An arginine on a strand of the target, a DUF4288 domain-containing protein from Rhizobiaceae, lay where both chains of the starting antibody Fv could reach it. However plausible, the structures and binding effects described here were computed, not measured.

Target: MQTAPTLTLYTYTTAANLGEARWNDRDRADQFFEDVESAKRDLLEVRDEIAEDDETGPTAICLERIETIPMTEAAILALLNDGVGAIVHRYEIIETIDVT

Starting Fv: VH: QVQLQESGPGLVAPSQSLSITCTVSGFSLTDYDVNWVRQPPGKGLEWLGMIDNDGNTAYNSALKSRLSISKDNSKSQVFLKMNSLHTDDTARYYCARQEINNLYYWGQGTTLTVSS VL: DIVLTQSPASLSASVGETVTITCRASGNVELFLAWYQQKQGKSPQLLVYSAAFLEDGVPSRFSGSGSGTQYSLKINSLQPEDFGSYYCQHKKNKLFTFGGGTKLEIK

Numbering runs sequentially along each chain, and residues without a heavy-chain or light-chain label belong to the target. That arginine, Arg90, met heavy-chain Glu99 and Tyr104 and formed a salt bridge with light-chain Glu55.

## Round 1

Swapping heavy-chain glutamate 99 to phenylalanine and light-chain leucine 54 to tyrosine reduced predicted affinity. The glutamate had rested against Arg90, and the leucine's backbone had hydrogen-bonded to Gln2. The variant could not be placed reliably, leaving the cause unclear.

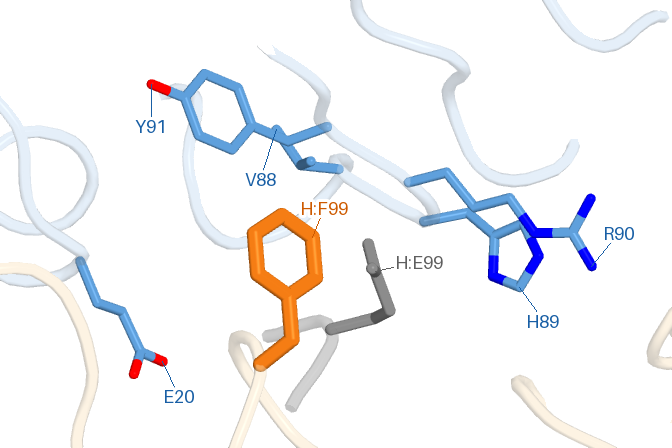
Heavy-chain glutamate 99 (gray) to phenylalanine (orange), with target Arg90 and Tyr91 in blue. Only one of the repeated predictions is pictured each time, with dashes for its possible hydrogen bonds; the description keeps to bonds found in a majority of the models.

## Round 2

The model suggested that heavy-chain isoleucine 100 to leucine, with light-chain aspartate 56 to glutamate, hindered recognition. The CDR-H3 isoleucine had nestled against Trp23, Val88 and Tyr91, while the aspartate lay near the like-charged Glu67. No dependable structure emerged to explain the loss, and the starting design remained the baseline.

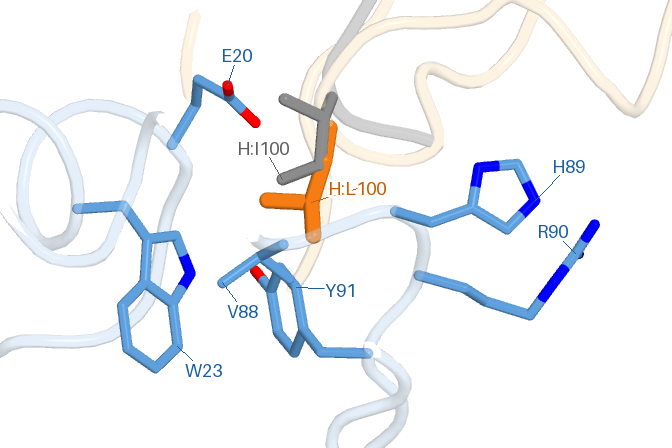
Heavy-chain isoleucine 100 to leucine, with target Trp23, Val88 and Tyr91.

## Round 3

Modelled with heavy-chain aspartate 31 to tyrosine and isoleucine 100 to valine, the Fv seemed a stronger binder. The CDR-H1 tyrosine kept Leu18 and Ile93 and added Cys62, nonpolar neighbours that probably suited a ring better than a carboxylate. Valine retained Trp23, Tyr91 and the backbone hydrogen bond to Glu20. Either swap could have helped, and both were carried forward.

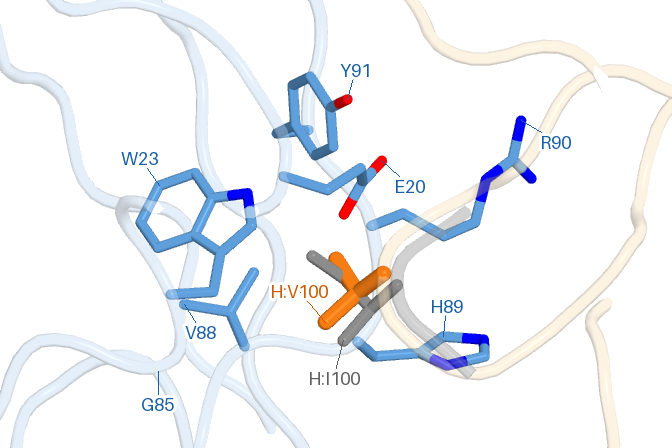
Heavy-chain isoleucine 100 to valine, with target Glu20, Trp23 and Tyr91.

## Round 4

Light-chain tyrosine 49 to leucine was predicted to leave binding about the same. This framework position gave up Ile69 and Pro70 but kept His89, suggesting that the ring's extra reach mattered little. The swap was not retained.

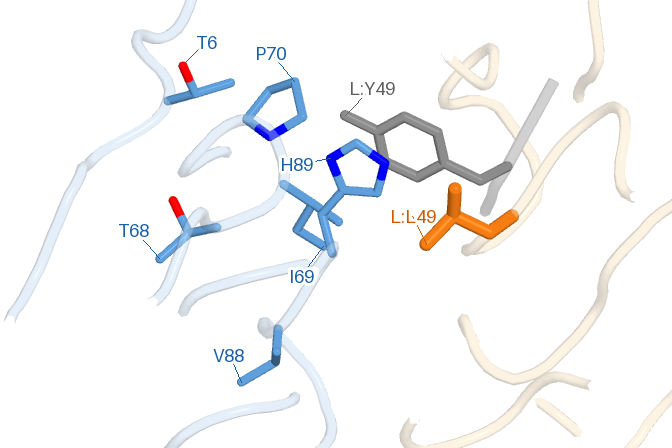
Light-chain tyrosine 49 to leucine, with target Ile69, Pro70 and His89.

## Round 5

Light-chain glutamate 30 to lysine enhanced computed affinity. The CDR-L1 glutamate had lacked a steady partner, whereas lysine formed a salt bridge with Asp82 on a target helix. Charge complementarity was the likely reason, and the lysine joined the baseline.

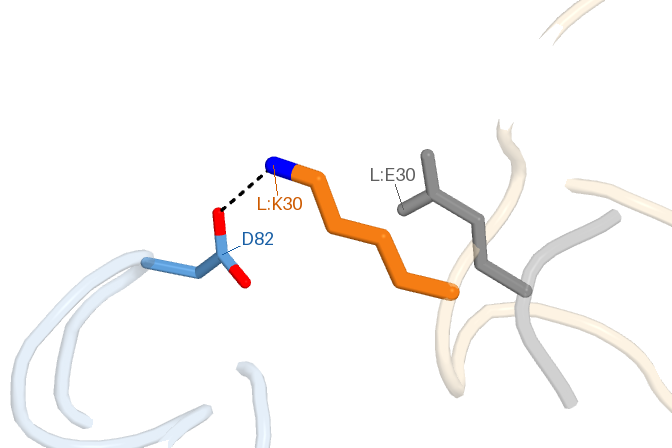
Light-chain glutamate 30 to lysine, with target Asp82.

## Round 6

Heavy-chain valine 100 to phenylalanine hindered recognition in the model. The ring kept the hydrophobic partners and reached Gly85, but the backbone hydrogen bond to Glu20 disappeared. Its bulk may have displaced the loop, and valine stayed.

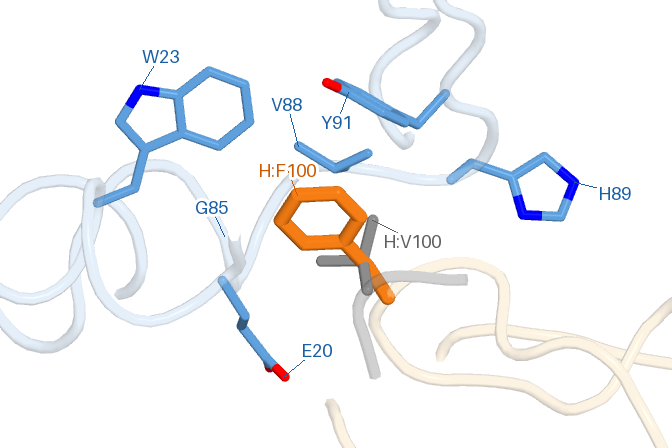
Heavy-chain valine 100 to phenylalanine, with target Glu20, Trp23 and Gly85.

## Round 7

With heavy-chain tyrosine 31 to arginine and tyrosine 104 to serine, the modelled Fv looked a weaker binder. The arginine held Leu18 and Ile93 but lost Cys62, and the short serine surrendered both packing and hydrogen bonding with Arg90. Either loss could have mattered; neither swap was kept.

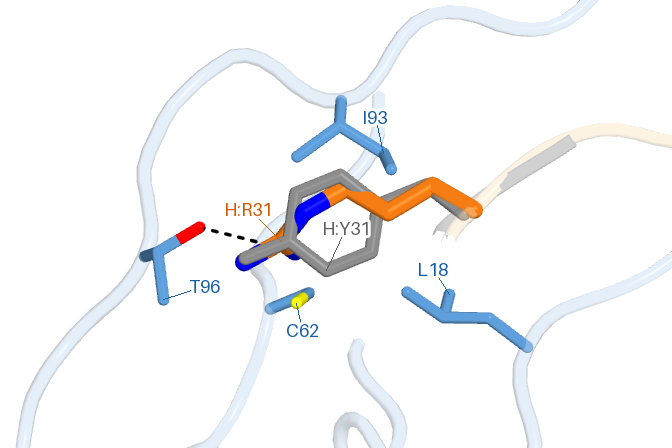
Heavy-chain tyrosine 31 to arginine, with target Leu18, Cys62 and Ile93.

## Round 8

On this prediction, heavy-chain glutamate 99 to threonine would weaken binding. The baseline glutamate had by now formed a salt bridge with Arg90. Threonine touched Arg90 and Tyr91 but offered no charge, a possible reason for the decline. The glutamate remained.

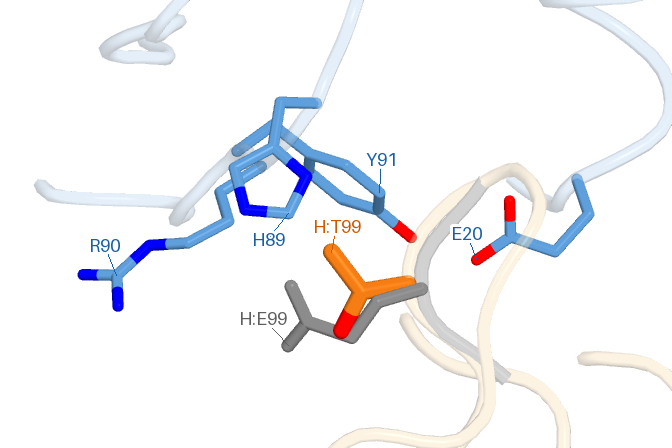
Heavy-chain glutamate 99 to threonine, with target Arg90 and Tyr91.

## Round 9

Heavy-chain asparagine 101 to tyrosine lowered predicted affinity and was dropped. Tyrosine kept the hydrogen bond to the Gly85 backbone and added Ala86. However, light-chain Lys30 and Phe32 no longer packed against Asp82, so accommodating the ring may have disturbed its neighbours.

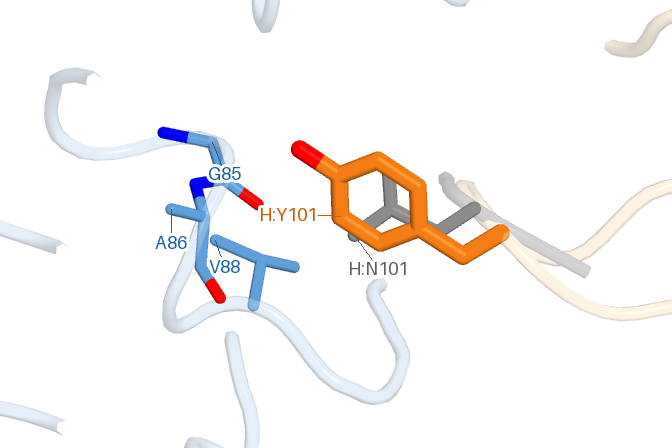
Heavy-chain asparagine 101 to tyrosine, with target Gly85 and Ala86.

## Round 10

Heavy-chain tyrosine 32 to tryptophan and asparagine 53 to tyrosine, with light-chain phenylalanine 32 to arginine, severely hindered modelled recognition. The original residues had contacted Tyr91 and Ile93, Leu18 and Gly19, and Asp82 and Ala86, respectively. No trustworthy complex was available to show what had gone amiss, and all three swaps were discarded.

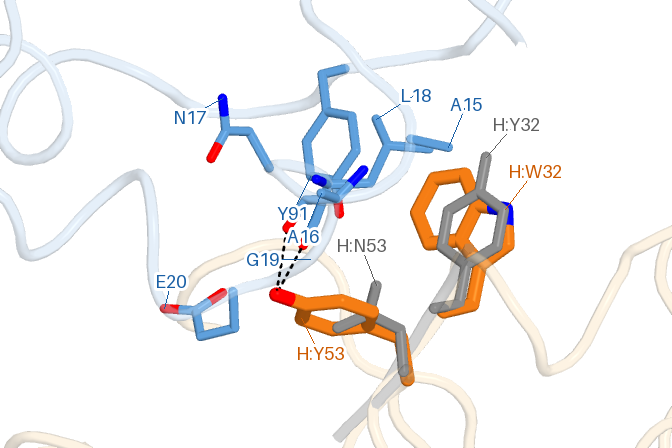
Heavy-chain asparagine 53 to tyrosine and tyrosine 32 to tryptophan, with target Leu18, Gly19 and Tyr91.

## Round 11

Heavy-chain glutamate 99 to serine, with light-chain phenylalanine 32 to leucine, gave a seemingly weaker binder in the model. Serine hydrogen-bonded to the Tyr91 backbone but forfeited the Arg90 salt bridge, while leucine fell away from Asp82 and Ala86. Their effects could not be separated, and the baseline stood.

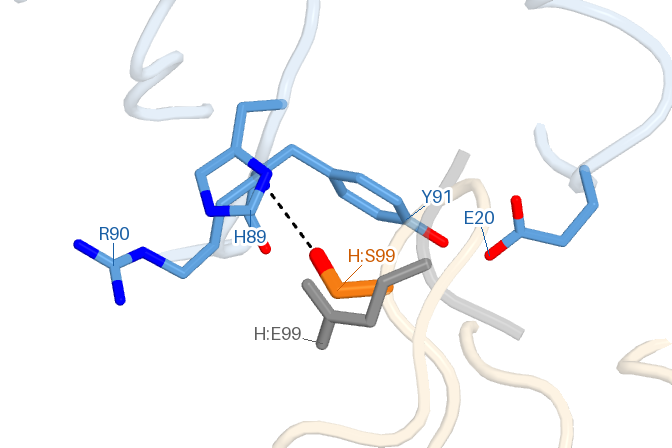
Heavy-chain glutamate 99 to serine, with target Arg90 and Tyr91.

## Round 12

Heavy-chain tyrosine 32 to arginine was predicted to strengthen binding. Arginine let go of Ile93 but stayed against Tyr91, hydrogen-bonded to its backbone and formed a salt bridge with Glu92. Next door, heavy-chain Tyr31 gained a hydrogen bond to Glu64. These gains apparently outweighed losing the bridge between heavy-chain Glu99 and target Arg90, and the swap was kept.

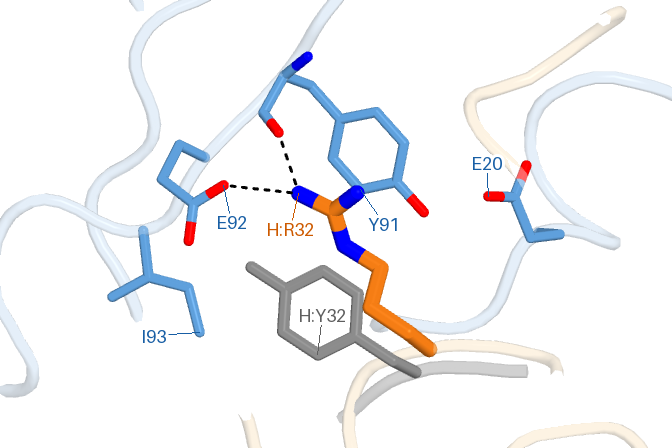
Heavy-chain tyrosine 32 to arginine, with target Glu20, Tyr91 and Glu92.

## Round 13

Heavy-chain asparagine 102 to aspartate, with light-chain leucine 31 to valine and glutamate 55 to valine, sharply reduced computed affinity. The aspartate gained a salt bridge with Arg90, and light-chain Val31 still met Ala78. But light-chain Val55 lost His89 and Arg90, and heavy-chain Val100 lost its backbone bond to Glu20. The new bridge seemed poor compensation, and nothing was carried forward.

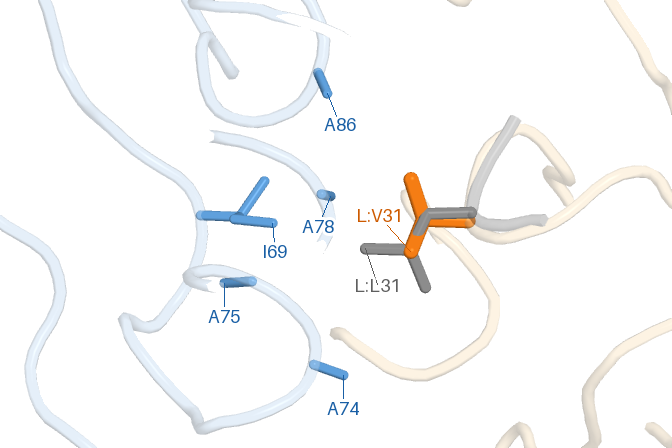
Light-chain leucine 31 to valine, with target Ala74, Ala75 and Ala78.

## Round 14

The model suggested that heavy-chain tyrosine 31 to threonine, with light-chain phenylalanine 53 to leucine and asparagine 93 to glutamine, greatly hindered recognition. Threonine lost Glu64, Tyr91 and Glu92, leucine lost Thr72, and glutamine settled against Asn24. The heavy-chain salt bridges to Glu92 also vanished. Removing the rings plausibly cost more than glutamine returned, and the baseline was unchanged.

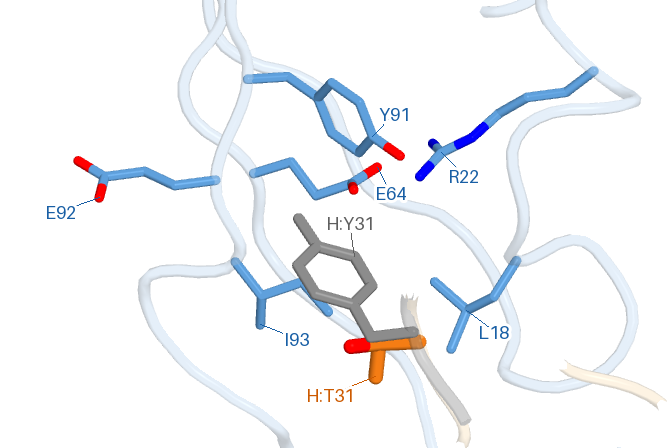
Heavy-chain tyrosine 31 to threonine, with target Leu18, Glu64 and Ile93.

## Round 15

With heavy-chain tyrosine 104 to leucine, plus light-chain tyrosine 49 to leucine and lysine 94 to serine, the modelled Fv appeared a stronger binder. The local contacts did not explain this: heavy-chain Leu104 only grazed Arg90, light-chain Leu49 kept just His89, and the serine, like the lysine, merely brushed Asn24. Elsewhere, heavy-chain Arg32 switched from Glu92 to Glu20, and heavy-chain Glu99 met Arg90 and the Tyr91 backbone. That rearrangement may have helped, and all three swaps were retained.

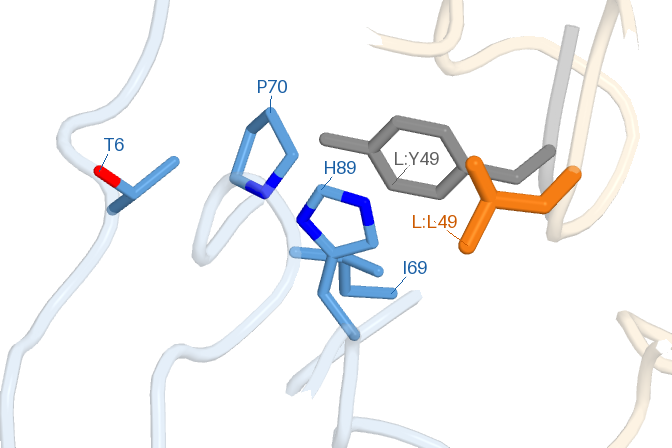
Light-chain tyrosine 49 to leucine, with target Ile69, Pro70 and His89.

## The resulting design

Round 15 yielded the best design, predicted to bind far better than the start. It carried heavy-chain Tyr31, Arg32, Val100 and Leu104, and light-chain Lys30, Leu49 and Ser94.

Final Fv: VH: QVQLQESGPGLVAPSQSLSITCTVSGFSLTYRDVNWVRQPPGKGLEWLGMIDNDGNTAYNSALKSRLSISKDNSKSQVFLKMNSLHTDDTARYYCARQEVNNLLYWGQGTTLTVSS VL: DIVLTQSPASLSASVGETVTITCRASGNVKLFLAWYQQKQGKSPQLLVLSAAFLEDGVPSRFSGSGSGTQYSLKINSLQPEDFGSYYCQHKKNSLFTFGGGTKLEIK

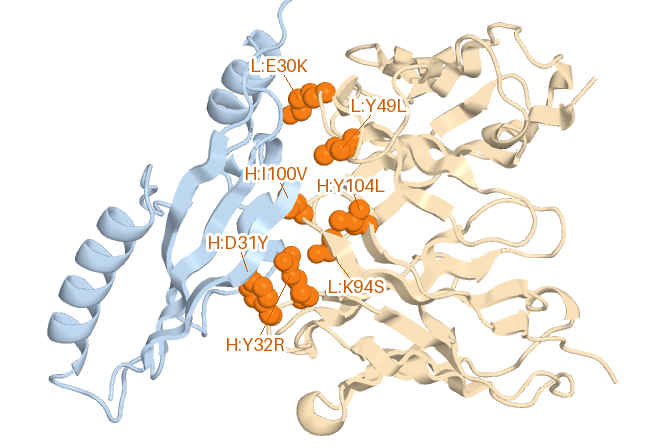
The final complex, with the target pale blue, the binder pale orange and the changed side chains as orange spheres.

On the heavy chain, the predictions favored tyrosine at 31, spanning target Leu18, Ile93 and Glu64, and arginine at 32, within reach of target Glu20 or Glu92. They preferred glutamate at heavy-chain 99, even though its salt bridge came and went, and a compact branched residue at heavy-chain 100, fitting against Trp23 and Tyr91 with its backbone bonded to Glu20.

On the light chain, the favored designs had lysine at 30 and phenylalanine at 32 facing target Asp82, phenylalanine at 53 over target Ile69 and Pro70, and glutamate at 55 engaging target His89 and Arg90. Of these, only the lysine was tested alone.

The predictions argued against bulky rings at heavy-chain 100 and 101 and, less certainly, against shrinking heavy-chain 31 or neutralizing light-chain 55. Extra packing did not appear to pay when it disturbed the contacts already in place.